Side-chain replacements in a minibinder against MtbC1

The target is the methanogenic corrinoid protein MtbC1 from Oceanotoga.

Target sequence: MINFNTENKKLEKFEQFRDEYIKLIFNNELDRALKFILNLKKMNFSIKDIYLNVFRESLYKIGDMWENNEIDVGDEHYFSESTKIIMSHIFVNEFNHEENQKNIICGTIEGEYHEIGIKMISDLLYAEGFNINYLGTNVPIKSYMRFLNKNNFDAILISVTLKKNLDNLKKLVKSIKKEDNLKKMMVIVGGYPFYEDSNLYKKIGADFFGNDIEDIQFYLKYEKERNLKISLFFI

Starting minibinder sequence: SDDDIDSFSSPLVRRAARILKEASENGFGSVKTKSDKKSLLSSVMSQLRAEVLSDPSATDDDLDQIADLFIDFFKDLNEFFYARR

A model of the two together, with the target as the first chain:
Amino acid sequence: MINFNTENKKLEKFEQFRDEYIKLIFNNELDRALKFILNLKKMNFSIKDIYLNVFRESLYKIGDMWENNEIDVGDEHYFSESTKIIMSHIFVNEFNHEENQKNIICGTIEGEYHEIGIKMISDLLYAEGFNINYLGTNVPIKSYMRFLNKNNFDAILISVTLKKNLDNLKKLVKSIKKEDNLKKMMVIVGGYPFYEDSNLYKKIGADFFGNDIEDIQFYLKYEKERNLKISLFFI
Amino acid sequence: SDDDIDSFSSPLVRRAARILKEASENGFGSVKTKSDKKSLLSSVMSQLRAEVLSDPSATDDDLDQIADLFIDFFKDLNEFFYARR
Repeated sequence: MINFNTENKKLEKFEQFRDEYIKLIFNNELDRALKFILNLKKMNFSIKDIYLNVFRESLYKIGDMWENNEIDVGDEHYFSESTKIIMSHIFVNEFNHEENQKNIICGTIEGEYHEIGIKMISDLLYAEGFNINYLGTNVPIKSYMRFLNKNNFDAILISVTLKKNLDNLKKLVKSIKKEDNLKKMMVIVGGYPFYEDSNLYKKIGADFFGNDIEDIQFYLKYEKERNLKISLFFI
Repeated sequence: SDDDIDSFSSPLVRRAARILKEASENGFGSVKTKSDKKSLLSSVMSQLRAEVLSDPSATDDDLDQIADLFIDFFKDLNEFFYARR
């Protein structure tokens, strides 16, 4: 039976792009890796396509190579840090940002150092016009609460990767939900544990789990424009 | 549930709730890919528009309640979709 579609051809191209990107980084050709990515933009691949299908897929493949002892942790860190440099170049030079109305805070939970996933989500939301306050990794619960009480935010996105950090996430979410002045803020959680248990976000007390950027985008935009957009799908 | 649907005072909200309930019962099992999920959401919105939102008697309160029902449907769909890994 024909299983052919444009998506299959597009996926094969992205696998080639991913492998070329990995090759350039490990050959210490950071400038050429950047030029390669910029050429994809010129070929009309979106920033979202590049982030999700080249950068993220590269990180998945690097993780597999590490698990199979083809590379070590130093190689993985070098690749991740090199990719963050290129993401920063693209962020400064290739993003168009029209300010919109929602203020978003992003970071990882206390004890959590896995950054690049939440950073990618943060960048893609910024590209859509959200005002992003990115706090980075390993943000203490007290620091989150002080930052939240000093400013008004429409949503907070908190990432956790390691299961051992879930207790800190639960503590932070509980602290947020106890504050009357924060009751309108959407609490979105994400990371690897939520892939394994799609109901975990309810147990944590969060409003939504953000498994991919399109679900997060849908939730954030739909809550903002509820009655005016119910007859639209979405966007 | 059917009891929850009957508790809404607005006939339009009750109709929307039935549409969403039937969509979850008949459609969630067919959602295998993100494209399937997007198609189901599109189909449900089209049905809500045609059968409920086009009614000129819809109040702002009706629309708020229907929006709440729809976001709950979206959350349920995501939970179902990701639970089947």

All structures and binding outcomes described here are computational predictions, and none comes from an experiment.

Trial 1 changes binder Arg49 to Ser and Leu53 to Glu, and predicted binding is tighter than for the starting design. Both sit in helix 3. Position 49 only grazes the target before and after, whereas position 53, previously without a lasting contact, now rests against target Lys229 and forms a salt bridge with it. This charge pair plausibly explains the gain, although the two replacements are not separated. Both enter the baseline, the best design so far.

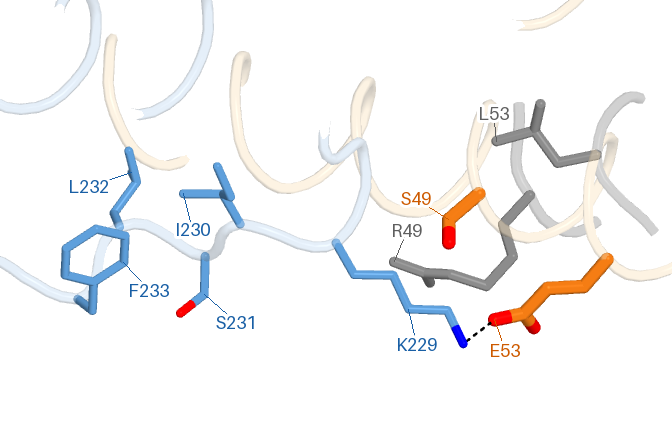
Binder Arg49 to Ser and Leu53 to Glu near target Lys229, Leu232 and Phe233, with old side chains gray, new ones orange and target residues blue. Only one of the repeated predictions is pictured each time, with dashes for its possible hydrogen bonds; only those that persist from model to model count as bonds in the text.

In trial 2, the binder takes on Asp68 to Gln and Tyr82 to His in helix 4, and its engagement is predicted to be impaired. Neutral Gln68 loses the salt bridge to target Arg226. His82 keeps the contact with target Phe209 and adds Tyr195, but lacks the tyrosine's hydrogen bond to target Asp215. Either polar loss could be responsible, and neither replacement is kept.

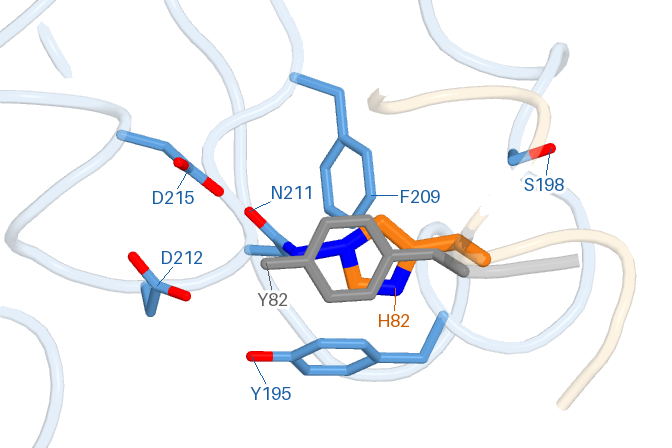
Binder Tyr82 to His, with target Tyr195, Phe209 and Asp215.

Trial 3 changes Phe70 to Tyr in binder helix 4: modelled binding deteriorates relative to the baseline. Phenylalanine lies against target Phe218 and Tyr222, whereas tyrosine retains only Phe218, and binder Met45 loses its own contact with that ring. The added hydroxyl may fit poorly in this hydrophobic cluster and displace its neighbours. The baseline stands.

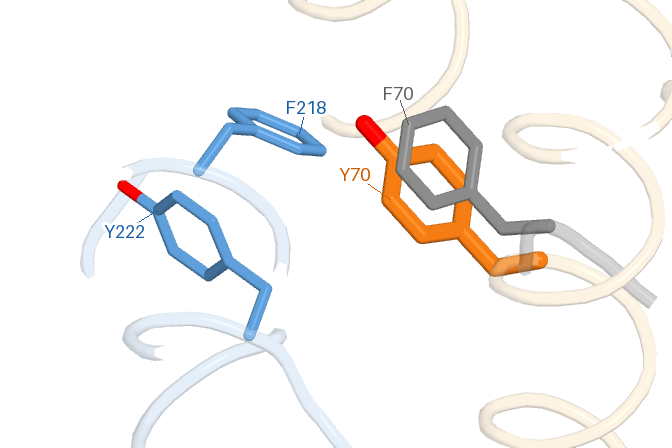
Binder Phe70 to Tyr beside target Phe218 and Tyr222.

For the trial 4 variant, Lys38 to Leu with Ile71 to Ser, predicted binding deteriorates sharply. In the baseline, Lys38 of helix 3 only brushes target Glu214, Leu232 and Ile235, while Ile71 of helix 4 nestles against target Tyr219 and Tyr222. The variant cannot be placed reliably on the target, so its contacts are unknown. A small polar serine would probably cover those rings poorly, though the lysine's removal may also matter. The pair is discarded.

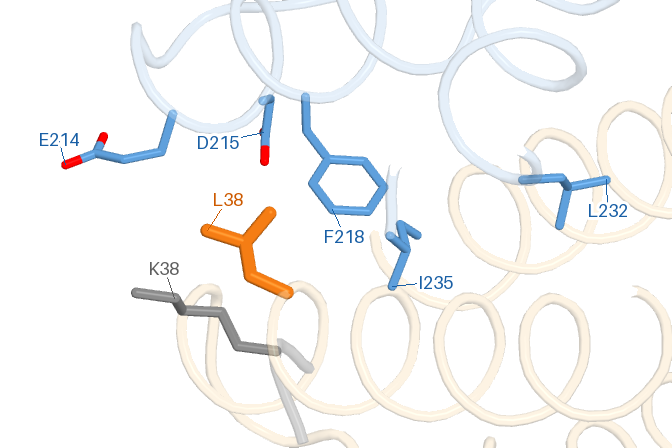
Binder Lys38 to Leu, with target Glu214, Leu232 and Ile235.

In trial 5, Ala67 to Gly in binder helix 4 is predicted to benefit binding. Alanine presses against target Tyr222 and Arg226, which glycine merely skims. The contacts do not explain the gain, and glycine usually destabilizes a helix, but removing the methyl group may relieve crowding where the proteins approach closely. Gly67 joins the baseline.

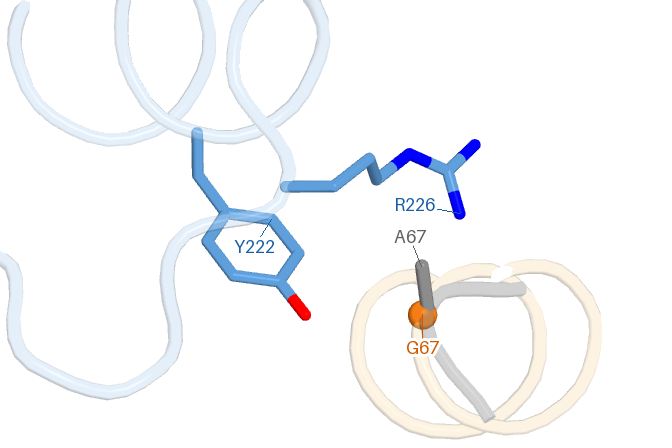
Binder Ala67 to Gly beside target Tyr222 and Arg226.

Trial 6 combines Gly67 to Leu with Phe74 to Ala in helix 4, and predicted binding is far looser than the baseline's. No dependable arrangement of the complex emerges. Alanine removes a ring that lay against target Phe208, Asp215, Phe218 and Tyr219, while leucine adds bulk near target Tyr222 and Arg226. A cavity, a clash or both could account for the result, and the baseline is unchanged.

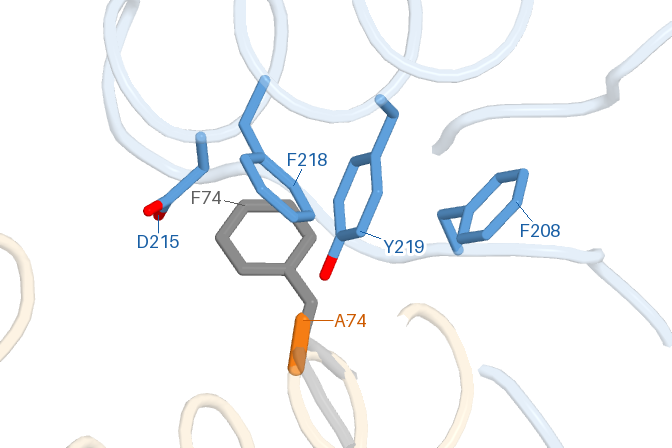
Binder Phe74 to Ala among target Phe208, Asp215, Phe218 and Tyr219.

If the binder takes on Lys37 to Pro and Asn78 to Asp, as in trial 7, its engagement is expected to be severely impaired. Baseline Lys37 forms a salt bridge with target Asp215, and binder Asn78 lightly touches that aspartate and target Phe208. The variant's position on the target is uncertain. Proline removes the positive charge and may distort helix 3, while an aspartate on helix 4 could repel target Asp215. Neither is carried forward.

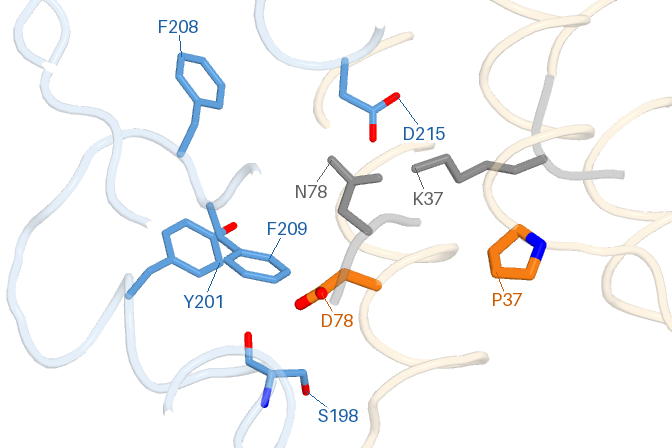
Binder Lys37 to Pro and Asn78 to Asp, with target Phe208, Phe209 and Asp215.

Trial 8 changes Lys37 to Arg and Ile71 to Glu: computed binding falls far below the baseline, and no reliable bound structure results. Arginine preserves the charge that pairs with target Asp215, whereas glutamate puts a carboxylate where isoleucine covered target Tyr219 and Tyr222. Together with trial 4, this suggests that binder position 71 needs a hydrophobic side chain, though neither trial isolates it. Both replacements are dropped.

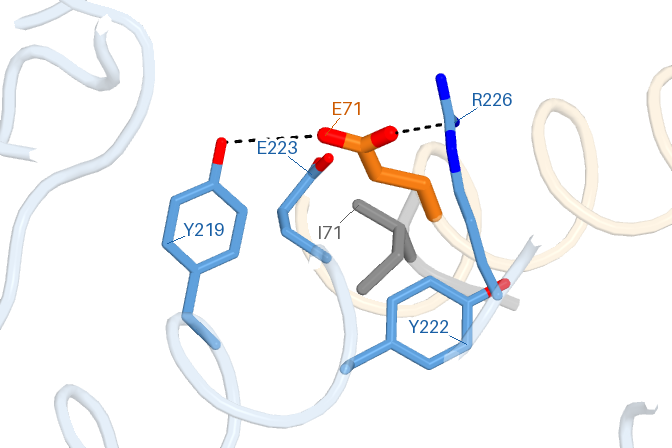
Binder Ile71 to Glu, with target Tyr219, Tyr222, Glu223 and Arg226.

For the Lys75 to Ile variant of trial 9, predicted binding weakens. This helix 4 lysine lies along target Phe208 and Tyr219 and donates a hydrogen bond to the backbone of target Asp207. Isoleucine contacts target Tyr201 and Phe208 but cannot make that bond. Contacts also shift elsewhere, so the cause is uncertain, but the site appears to suit a long nonpolar stem with a polar tip. Lys75 stays.

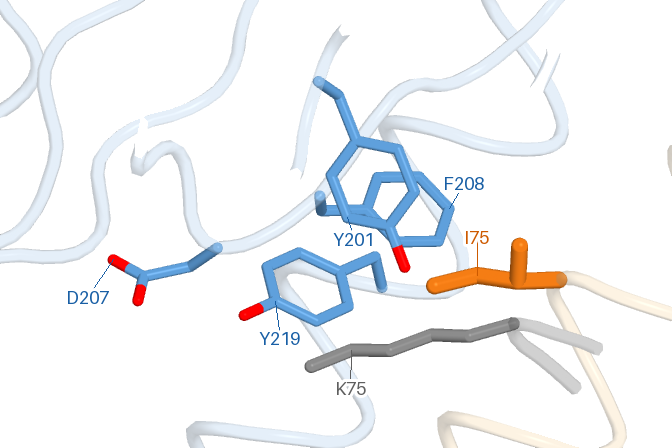
Binder Lys75 to Ile near target Tyr201, Asp207, Phe208 and Tyr219.

In trial 10, Phe70 to Val with Glu79 to Ser, both in helix 4, is beneficial for modelled binding. Valine keeps target Tyr222 but gives up Phe218, while binder Leu41 gains contact with target Phe218 and binder Met45 with target Tyr222. Ser79 only grazes target Ser198, whereas the glutamate made hydrogen bonds to target Ser198 and Tyr201 and a salt bridge to Lys202. A smaller residue at position 70 may let helix 3 settle onto the aromatic rings and outweigh these losses, but neither replacement can be credited alone. Both are adopted.

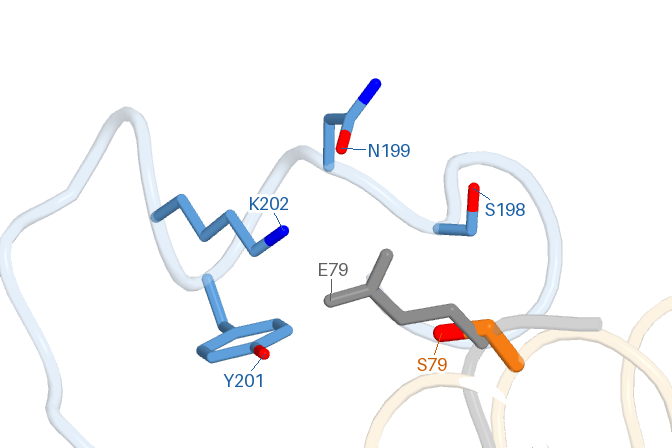
Binder Glu79 to Ser, with target Ser198, Tyr201 and Lys202.

Trial 11 pairs Val52 to Ala with Phe74 to Tyr, and binding is predicted to be much looser than the baseline's. Position 52, in helix 3, remains in marginal contact with target Leu228. Tyr74 gains a hydrogen bond to target Asp215 and trades target Phe208 for Tyr219, while binder Met45 loses target Phe218 and binder Leu41 loses target Leu232. Accommodating the hydroxyl may cost more in packing than the new bond returns. The variant is set aside.

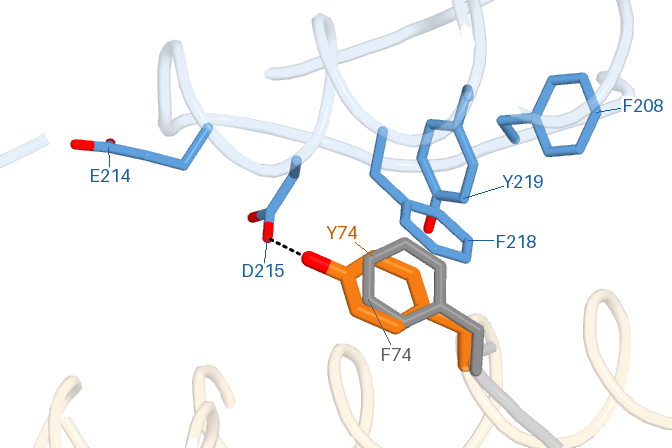
Binder Phe74 to Tyr among target Phe208, Asp215, Phe218 and Tyr219.

When the binder takes on Phe74 to Leu alone in trial 12, its predicted engagement is greatly impaired. The baseline ring spans target Phe208, Asp215 and Phe218, and with leucine the binder finds no well-defined placement. Hydrophobicity alone therefore seems insufficient, and the size and flat face of phenylalanine probably matter. Phe74 is retained.

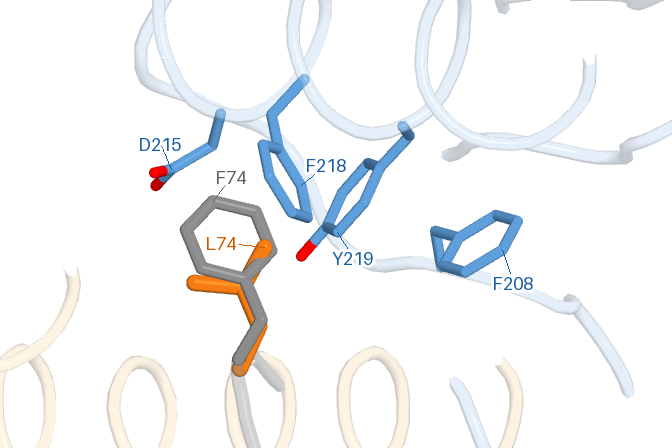
Binder Phe74 to Leu, with target Phe208, Asp215 and Phe218.

Trial 13 changes Ser49 to Thr and Glu53 to His in helix 3: predicted binding deteriorates steeply against the baseline. Serine rests on target Leu228, whereas threonine only skims target Leu232, and histidine loses the salt bridge to target Lys229. Binder Met45 also parts from target Phe218 and Leu228. The missing charge and the added branch at position 49 could each unsettle this helix, and neither replacement is kept.

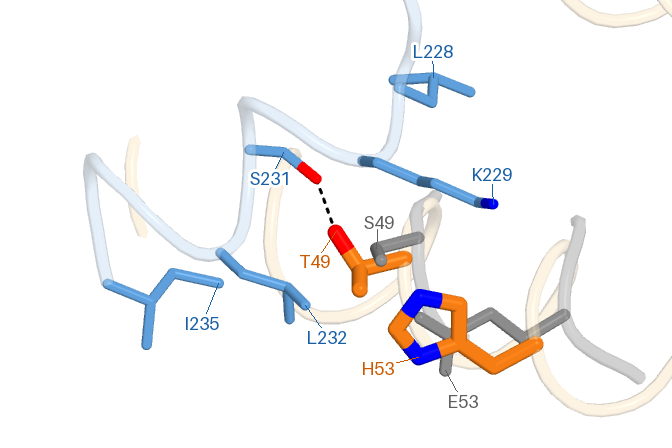
Binder Ser49 to Thr and Glu53 to His near target Leu228, Lys229 and Leu232.

For the trial 14 variant, Asn78 to Thr with Arg85 to Gln, predicted binding improves. On helix 4, asparagine made only glancing contact with target Phe208 and Asp215, while threonine sits against target Phe208 and Phe209. Binder Lys75 gains contact with target Tyr219, although binder Tyr82 loses its hydrogen bond to target Asp215. Position 85, in the terminal loop, has no lasting contact in either form. The threonine methyl group meeting the rings is thus the likelier cause, though it is not tested alone. Both replacements pass into the baseline.

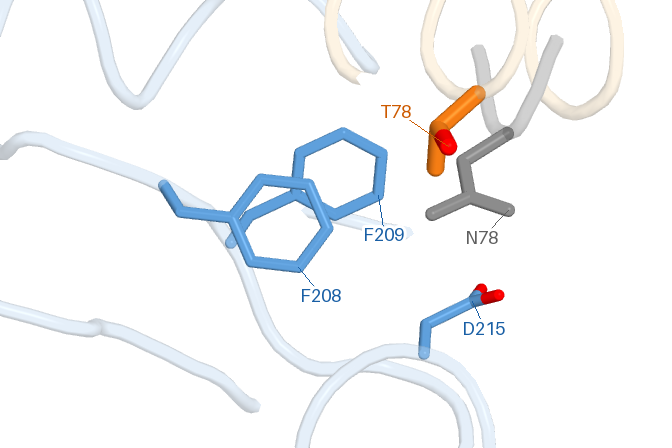
Binder Asn78 to Thr beside target Phe208, Phe209 and Asp215.

In trial 15, Leu48 to Tyr with Val52 to Ser is very harmful to predicted binding. Both helix 3 residues face target Leu228 in the baseline, Leu48 closely and Val52 loosely. The variant yields no trustworthy complex from which to read contacts. A bulky tyrosine and a polar serine may be poor partners for this small aliphatic patch, and the pair is rejected.

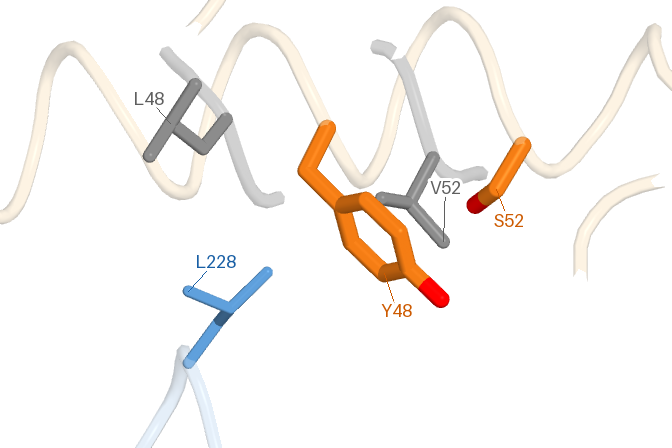
Binder Leu48 to Tyr and Val52 to Ser near target Leu228, with the variant overlaid on the baseline pose.

The best design overall is that of trial 14, which is predicted to bind far better than the starting design and has a confidently modelled interface. It carries Arg49 to Ser, Leu53 to Glu, Ala67 to Gly, Phe70 to Val, Asn78 to Thr, Glu79 to Ser and Arg85 to Gln.

Final minibinder sequence: SDDDIDSFSSPLVRRAARILKEASENGFGSVKTKSDKKSLLSSVMSQLSAEVESDPSATDDDLDQIGDLVIDFFKDLTSFFYARQ

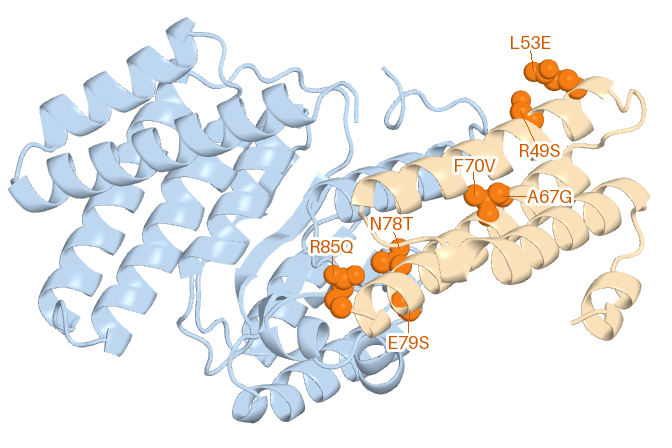
The whole final complex, with the target pale blue, the binder pale orange and side chains that differ from the start as orange spheres.

The predictions favor a binder whose helices 3 and 4 present a closely fitted nonpolar face to target Phe208, Phe209, Phe218, Tyr219, Tyr222 and Leu228. The clearest preference is phenylalanine at binder position 74, supported by hydrophobic Ile71 and by Leu41, Met45 and Leu48. Around this core, the favored binder residues are compact: glycine at 67 and, on the evidence of paired replacements, serine at 49, valine at 70 and threonine at 78. At the rim, the favored design matches charges, pairing binder Lys34, Lys37 and Lys38 with target Asp212, Asp215 and Glu214, and binder Glu53 and Asp68 with target Lys229 and Arg226. Binder Lys75 reaches the backbone of target Asp207, and binder Tyr82 covers target Tyr195 and Phe209.

In the binder, the predictions disfavor leucine at 74, tyrosine at 70 and isoleucine at 75. Paired replacements also argue, less directly, against alanine or tyrosine at 74, polar residues at 71, proline at 37, aspartate at 78, tyrosine at 48 and loss of the acids at 53 and 68. On this surface, an added hydrogen bond appears to be a poor trade if it disturbs the packing around the target's aromatic rings.